# Substitutions in a nanobody against prefoldin subunit alpha

The target is prefoldin subunit alpha: MSYSLYQFNGFGELLKYLDSQIESLQKTLEQLEQRYEAVKVRAEKMREIERVLEELMGEKLSPLNEVDYMGLKLVINARAIDELAVLEETIESQRDILDSLVNVRDAIQKLSEHLQGYDGIPILVQLVNGVPVRILLKETE

The starting nanobody, numbered sequentially along its chain: QVQLVESGGGLVQAGGSLRLSCAASGSTSRIIRMGWYRQAPGKQRELVAAIFKYGSIDYADSVKGRFTLSRDNAKNTVYLQMNSLKPEDTAVYYCNVSETRQYWGQGTQVTVSS

Predicted starting complex, target first:
């Protein structure tokens, strides 16, 4: 969980900020997806080989190529299937954040249409993992 | 789901122009990016141009100054105006639309003859 607190001069500034963050995240996600496709063919071949070997040996392969060092996980002799697994997890997490950002951005847009008296008035926004979760509307007097 | 309808491809002489169109329909309220990729035989699919819902436009270096991407937000349609076409621009051009997932058109062939 990553908490941050930012101040914006009204909803217009907040929306501009969120639009920039959505664009940046979409570009990052596209790069991850391109890498995913580049690695996918190699990883699928390795998974097929592992499945055949597991059937022949009558037990699951347990490649202990990951060690924990002071809270960091080190993958020794990382293969295409190891990279694909990390990419899948990372992409799914980034898609969830993007979806939340778009949902909240749309909600804030609708809210701003009903609170036009706050245009240019400072607001505080709490974010968790870059997604707004709380907006503090300061008293005008 | 998003459905994509592409049009405007074809055969053109070098130096000529084509205009591609891609209309998105279905669940379109969540679209954040629309654009075009291309894939020549034996090559990887590459970005040509994309426009974000919030205004920025990206172009591949190879098409800057020759191609112009525009968007009709009311129709959820993007247009790619391709001028000064070169044989190297020969490829299948794919419409791409993104929300949290990506959607791809079936592709339209653009062929530029010498």
């Amino acid at each position: 969980m990553s908490y941050s607190l930012y101040q914006f001069n009204g909803f217009g500034e907040l929306l501009k900020y969120l639009d920039s963050q959505i664009e940046s995240l979409q570009k990052t996600l596209e790069q991850l997806e391109q890498r995913y496709e580049a690695v996918k063919v190699r990883a699928e071949k390795m998974r097929e080989i592992e499945r055949v070997l597991e059937e022949l040996m009558g037990e699951k392969l347990s490649p202990l190529n990951e060690v924990d060092y002071m809270g960091l996980k080190l993958v020794i002799n990382a293969r295409a299937i190891d990279e694909l697994a990390v990419l899948e997890e990372t992409i799914e997490s980034q898609r969830d954040i993007l979806d939340s950002l778009v949902n909240v951005r749309d909600a804030i847009q609708k809210l701003s249409e009903h609170l036009q008296g706050y245009d240019g008035i400072p607001i505080l926004v709490q974010l968790v993992n870059g997604v707004p979760v709380r907006i503090l509307l300061k008293e005008t007097e | 789901q998003v459905q994509l309808v592409e049009s405007g491809g074809g055969l053109v002489q070098a130096g000529g122009s084509l205009r591609l169109s891609c209309a998105a329909s279905g669940s379109t309220s969540r679209i954040i990016r629309m654009g075009w990729y291309r894939q020549a035989p034996g090559k990887q699919r590459e970005l040509v141009a994309a426009i974000f819902k919030y205004g920025s436009i990206d172009y591949a270096d190879s098409v800057k100054g020759r191609f112009t991407l525009s968007r009709d937000n009311a129709k959820n349609t993007v247009y790619l105006q391709m001028n000064s076409l070169k044989p190297e621009d020969t490829a299948v051009y794919y419409c791409n639309v993104s929300e949290t997932r990506q959607y791809w058109g079936q592709g339209t062939q653009v062929t530029v003859s010498s």

All structures and changes in binding described here are computed predictions, not measurements.

## The CDR2 rings and CDR1

Q: What happens with F to L at position 52 and Y to A at position 54? In the binder's CDR2, F52 rests against target E23 and K27, and Y54 against target D19, I22 and R105.

A: Computed binding goes down, and the starting design remains the incumbent, the best so far. The variant has no reliable predicted placement. Removing two broad rings probably costs packing, though their effects cannot be separated.

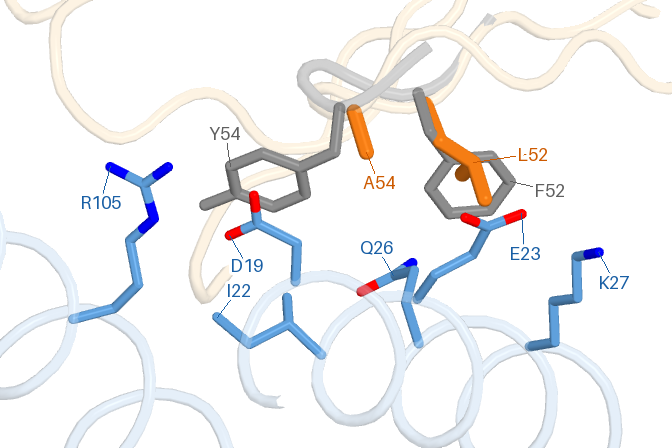
F to L at 52 and Y to A at 54, overlaid on the earlier pose, with old side chains gray, new ones orange, and target D19, I22, E23, Q26, K27 and R105 blue. Here and below, any dashes link polar atoms that lie close in one sampled model; the text counts only contacts that most of the models share.

Q: What about Y to S at position 54 alone, replacing the ring that lies on target D19, I22 and R105?

A: Computed binding goes down, so Y54 stays. The prediction does not settle on a bound arrangement. Serine keeps a hydroxyl but is presumably too small to cover the target's hydrophobic I22 and the long side chain of R105.

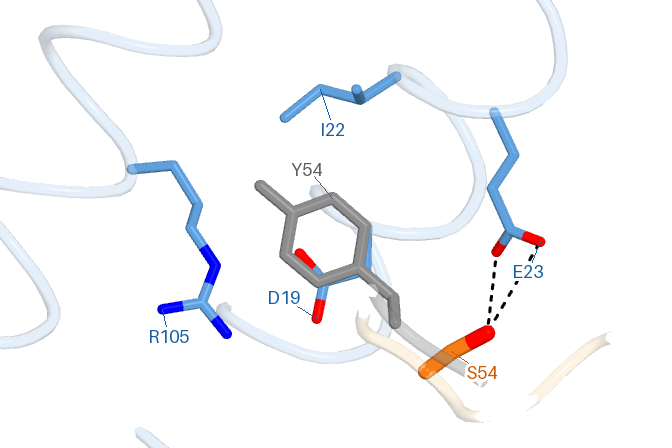
Y to S at position 54, with target D19, I22, E23 and R105.

Q: In CDR1, binder R30 forms a salt bridge with target D99, touches V102 and hydrogen bonds to N103. What does R to H at position 30 do?

A: Computed binding holds about level, and the incumbent stays. Histidine makes no consistent contact with the target, which suggests that the arginine's interactions add little overall. Exposed polar pairs often gain little over bonding with water.

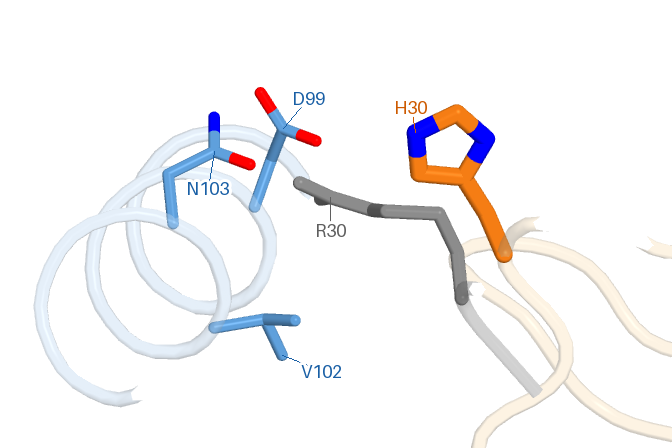
R to H at position 30, with target D99, V102 and N103.

## CDR3 and the other loops

Q: Binder S98 only grazes target Q26, and binder E99 only grazes target L98. What follows from S to A at position 98 with E to D at position 99?

A: Computed binding goes up, and both substitutions enter the new incumbent. The new residues brush the same partners just as lightly, so the contacts do not explain the gain. An effect on the shape of CDR3 is possible, but neither substitution can be credited alone.

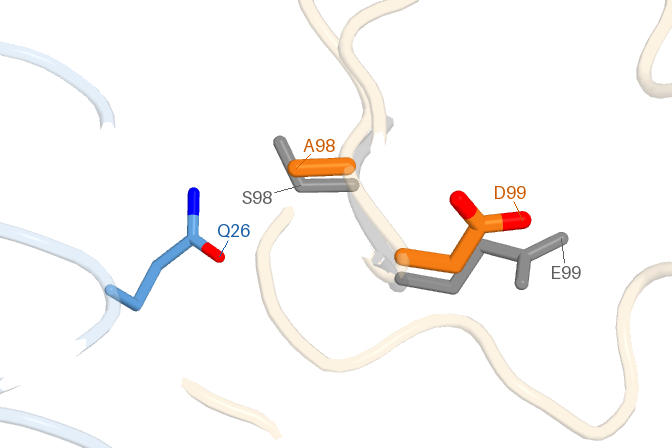
S to A at position 98 and E to D at position 99, with target Q26.

Q: How does R to P at position 30 fare alongside Q to S at position 102? Binder R30 bonds with target D99 and N103, while binder Q102 hydrogen bonds to target E33.

A: There is little change in computed binding, and neither is kept. Proline sits against target V102, serine scarcely reaches target E33, and binder I32 loses its contact with target Q26. The lost bonds may be dispensable, or proline's packing may offset them.

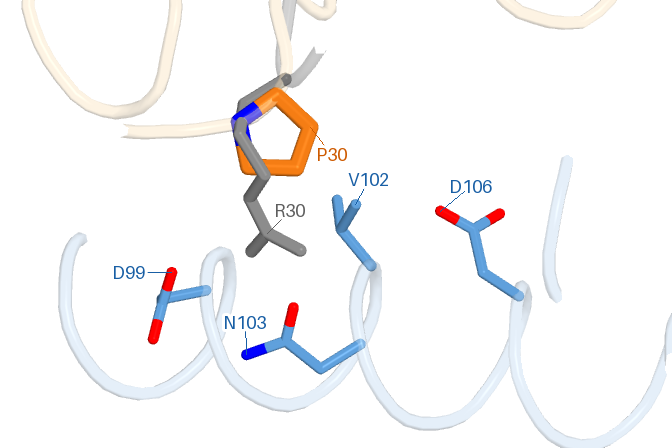
R to P at position 30, with target D99, V102, N103 and D106.

Q: What comes of Y to E at position 54 with D to Y at position 58? Binder Y54 covers target D19, I22 and R105, and binder D58 pairs with target K27 while lying near the like-charged E23.

A: Computed binding goes down sharply, leaving the incumbent in place. No dependable pose emerges. Glutamate would put negative charge near target D19, and tyrosine cannot keep the salt bridge to target K27, so either substitution could contribute.

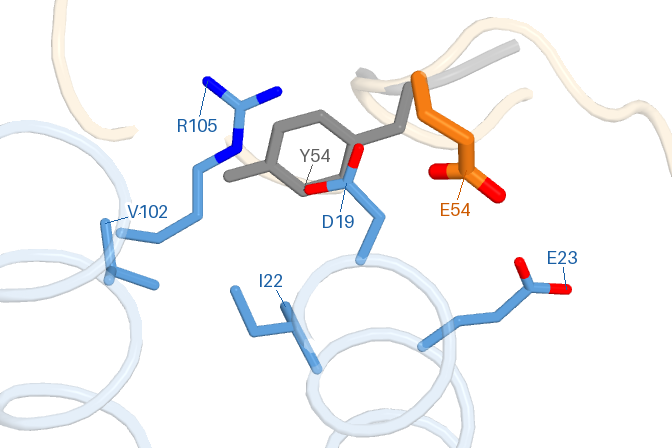
Y to E at position 54, overlaid on the earlier pose, with target D19, I22, E23, V102 and R105.

Q: Binder Q102 hydrogen bonds to target E33. What if it is shortened, with Q to N at position 102?

A: Computed binding is about the same, so Q102 remains. Asparagine hydrogen bonds to target Q26 and E33 and nestles against E33, while binder F52 loses contact with target K27. Either amide seems adequate here.

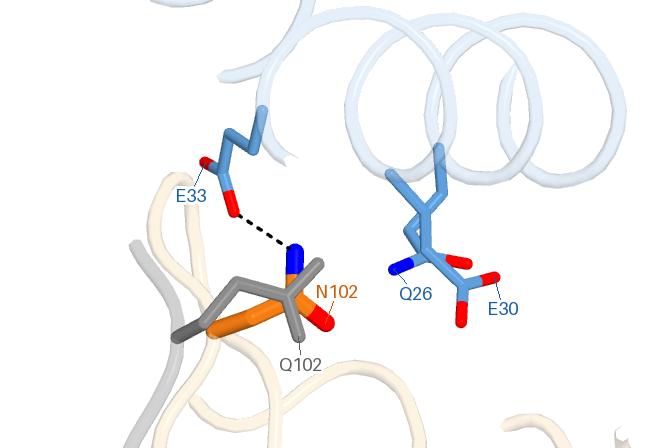
Q to N at position 102, with target Q26, E30 and E33.

## Around target E23

Q: In the incumbent, binder F52 lies across target E23, Q26 and K27. What is the effect of F to Y at position 52?

A: Computed binding hardly moves, and the variant is set aside. Tyrosine still meets target E23 and K27, but neither it nor binder I32 now rests on target Q26. Binder D58 is no longer close to target E23. The ring appears to do the work, with no net benefit from the hydroxyl.

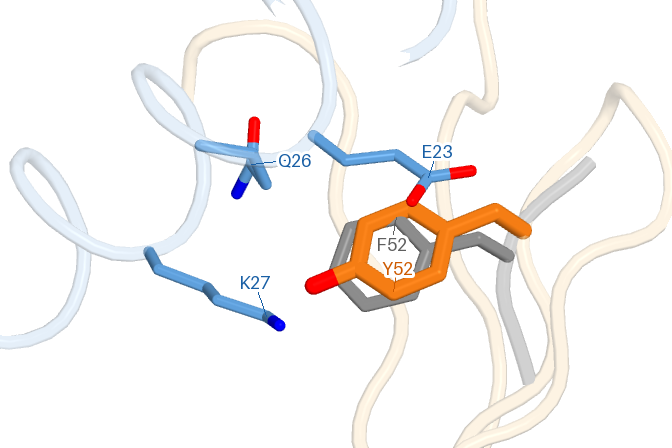
F to Y at position 52, with target E23, Q26 and K27.

Q: Binder S56 hydrogen bonds to target E23. How does S to N at position 56 compare?

A: Computed binding stays roughly level, and serine is retained. Asparagine keeps the bond and adds packing against target E23. Binder F52 trades target K27 for D19 and I22, and binder Y54 gains a hydrogen bond to target D106. These shifts apparently balance out.

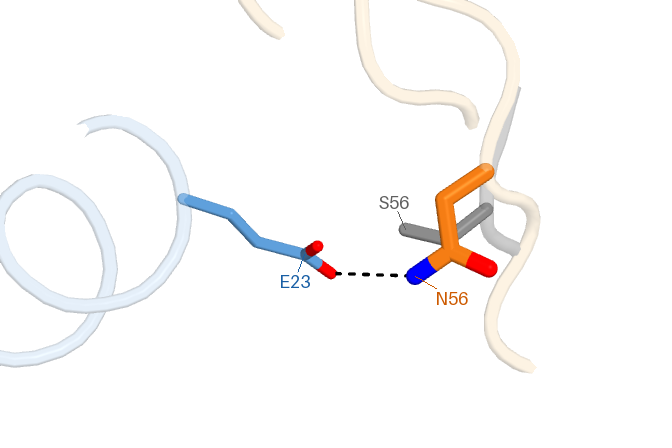
S to N at position 56, with target E23.

Q: What about S to R at position 56 with T to S at position 100? Binder S56 bonds to target E23, while binder T100 contacts target R95, L98 and D99 and makes a backbone hydrogen bond with R95.

A: Computed binding goes down, and both are dropped. Arginine lies against target E23 and forms a salt bridge with it, but also approaches the positive K27. Serine keeps the contacts with target R95 and loses L98 and D99. Charge repulsion, the missing threonine methyl or both may be responsible.

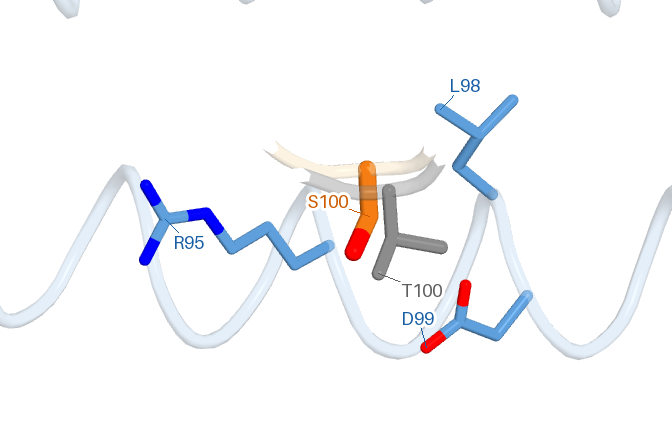
T to S at position 100, with target R95, L98 and D99.

## The salt bridges to target E30 and K27

Q: In CDR1, binder R33 leans on target Q26 and forms a salt bridge with E30. What does R to K at position 33 do?

A: Computed binding goes up, and K33 joins the incumbent. Lysine keeps both contacts. Elsewhere, binder Y54 gains a hydrogen bond to target D106, binder Q102 settles against target E30, and binder D58 is no longer near target E23. The slimmer charged tip may let the surrounding loops fit more closely.

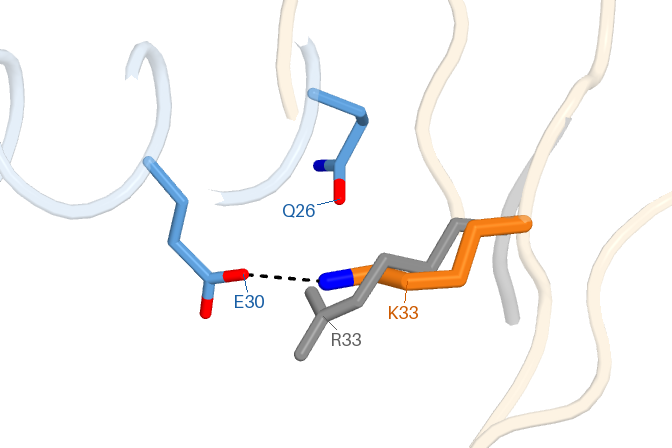
R to K at position 33, with target Q26 and E30.

Q: Binder D58 forms a salt bridge with target K27. What happens with D to E at position 58?

A: Computed binding is essentially unchanged, and D58 stays. Glutamate makes the same bridge, probably because the target's flexible lysine accommodates either length of acid.

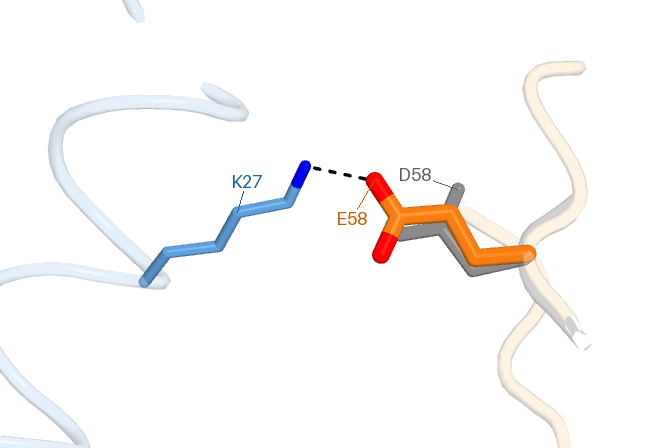
D to E at position 58, with target K27.

Q: How does K to R at position 33 fare with Y to F at position 54? Binder K33 engages target Q26 and E30, and binder Y54 covers target D19, I22 and R105 while hydrogen bonding to D106.

A: Computed binding goes down steeply, and the incumbent holds. Arginine keeps the bridge to target E30 but leaves Q26, and binder Q102 no longer rests on target E30. Phenylalanine preserves the ring contacts but cannot bond to target D106. Undoing the favorable lysine likely explains part of the drop, and the missing hydroxyl may add to it.

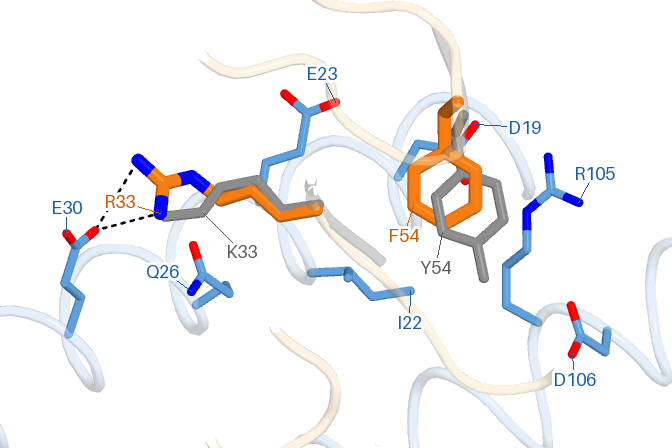
K to R at 33 and Y to F at 54, with target D19, I22, Q26, E30, R105 and D106.

Q: What follows from K to N at position 33, where lysine touches target Q26 and pairs with E30?

A: Computed binding goes down a long way, so lysine stays. Asparagine only skims target Q26 and makes no salt bridge. Binder I32, Y54 and Q102 also lose their contacts with target Q26, D106 and E30, respectively. The position seems to need reach and positive charge.

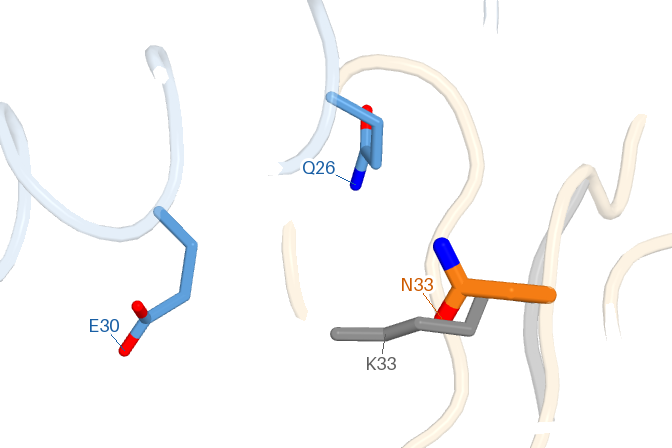
K to N at position 33, with target Q26 and E30.

## Along the target helix from D19 to E33

Q: Binder F52 spans target E23, Q26 and K27, while binder A98 just brushes target Q26. What comes of F to I at position 52 with A to N at position 98?

A: Computed binding goes down sharply, and neither is carried forward. The binder can no longer be placed with confidence. Branched isoleucine may be a poor replacement for a flat ring, or asparagine may crowd position 98; this variant cannot distinguish the two.

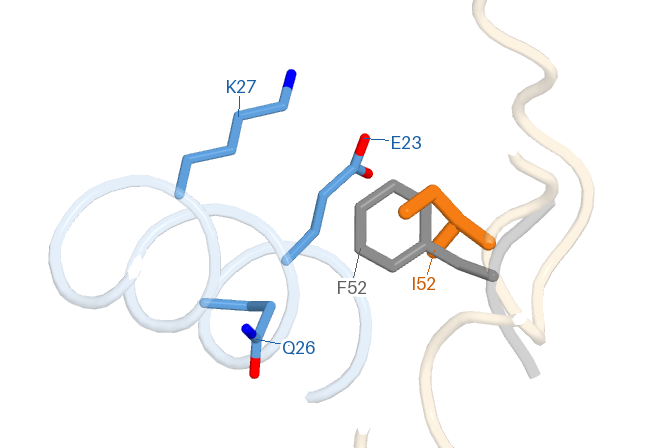
F to I at position 52, with target E23, Q26 and K27.

Q: Binder Q102 now lies against target E30 and hydrogen bonds to E33. What is the effect of Q to H at position 102?

A: With histidine, computed binding goes down, and glutamine remains. Both local contacts survive, so they do not explain the loss. Binder Y54 does lose its hydrogen bond to target D106, hinting that the stiffer side chain shifts how the nanobody sits.

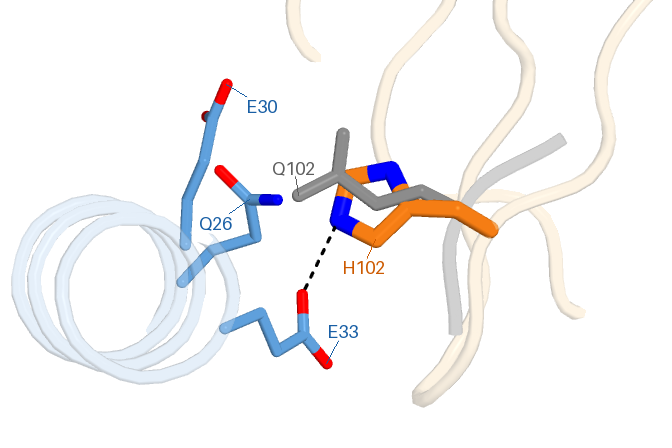
Q to H at position 102, with target Q26, E30 and E33.

Q: What does Y to L at position 54 do, given that tyrosine covers target D19, I22 and R105 and bonds to D106?

A: Computed binding goes down by a wide margin, and Y54 is kept. Leucine meets target K16 and D19 in a shifted pose. Binder R30 gains contacts with target V102 and D106, and binder I32 with target I22. However, binder K53 loses its bridge to target D106, and binder T100 loses its hold on target R95. Tyrosine probably helps position the whole interface.

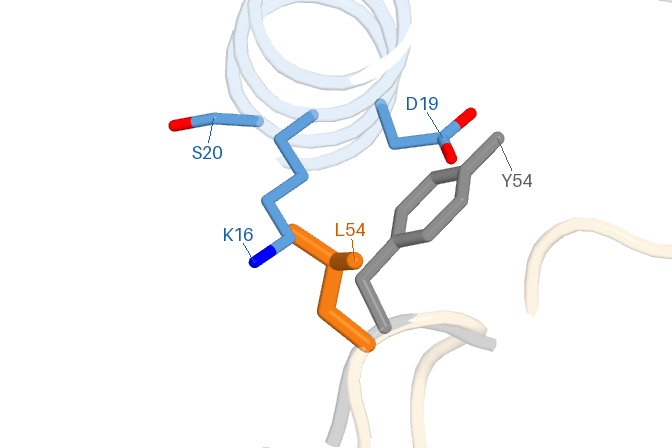
Y to L at position 54, with the old binder overlaid on the new pose, beside target K16, D19 and S20.

Q: What happens with F to W at position 52, where phenylalanine rests on target E23, Q26 and K27?

A: Computed binding goes up, and this variant becomes the incumbent. Tryptophan touches the same residues, and the gain comes even though binder D58 again lies near the like charge of target E23. The broader ring plausibly covers more of the carbon stems of these polar side chains.

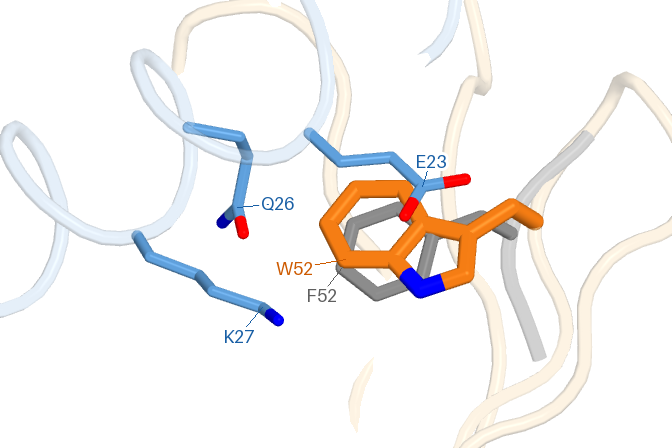
F to W at position 52, with target E23, Q26 and K27.

## The whole interface

The best design carries R to K at position 33, F to W at position 52, S to A at position 98 and E to D at position 99. Its computed binding is far above that of the start, and its interface is predicted with moderate confidence.

Its sequence: QVQLVESGGGLVQAGGSLRLSCAASGSTSRIIKMGWYRQAPGKQRELVAAIWKYGSIDYADSVKGRFTLSRDNAKNTVYLQMNSLKPEDTAVYYCNVADTRQYWGQGTQVTVSS

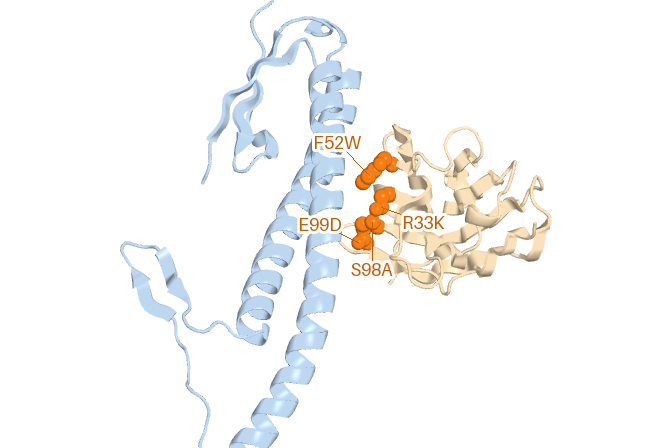
The final complex, with the target pale blue, the binder pale orange and side chains that differ from the start as orange spheres.

On this helical, highly charged surface, the predictions favor broad aromatic rings in CDR2. Binder position 52 does best with tryptophan over target E23, Q26 and K27. Position 54 does best with tyrosine, its ring on target D19, I22 and R105 and its hydroxyl toward D106. Binder position 33 calls for a long, positive side chain to meet target E30, with lysine ahead of arginine.

In CDR3, the predictions favor A98 and D99, tested only as a pair, and support keeping T100 against target R95, L98 and D99, with an amide at binder position 102 facing target E33. Binder position 30 is tolerant, 56 accepts serine or asparagine, and 58 accepts either acid. Binder I32, Y37 and K53 also contact the target, but their importance is untested.

The changes to avoid, by these predictions, are replacing the binder's Y54, putting a short neutral residue at 33 and placing histidine at 102. Aliphatic residues at 52, arginine at 56, tyrosine at 58, asparagine at 98 and serine at 100 also deserve caution, though each appears only alongside another substitution.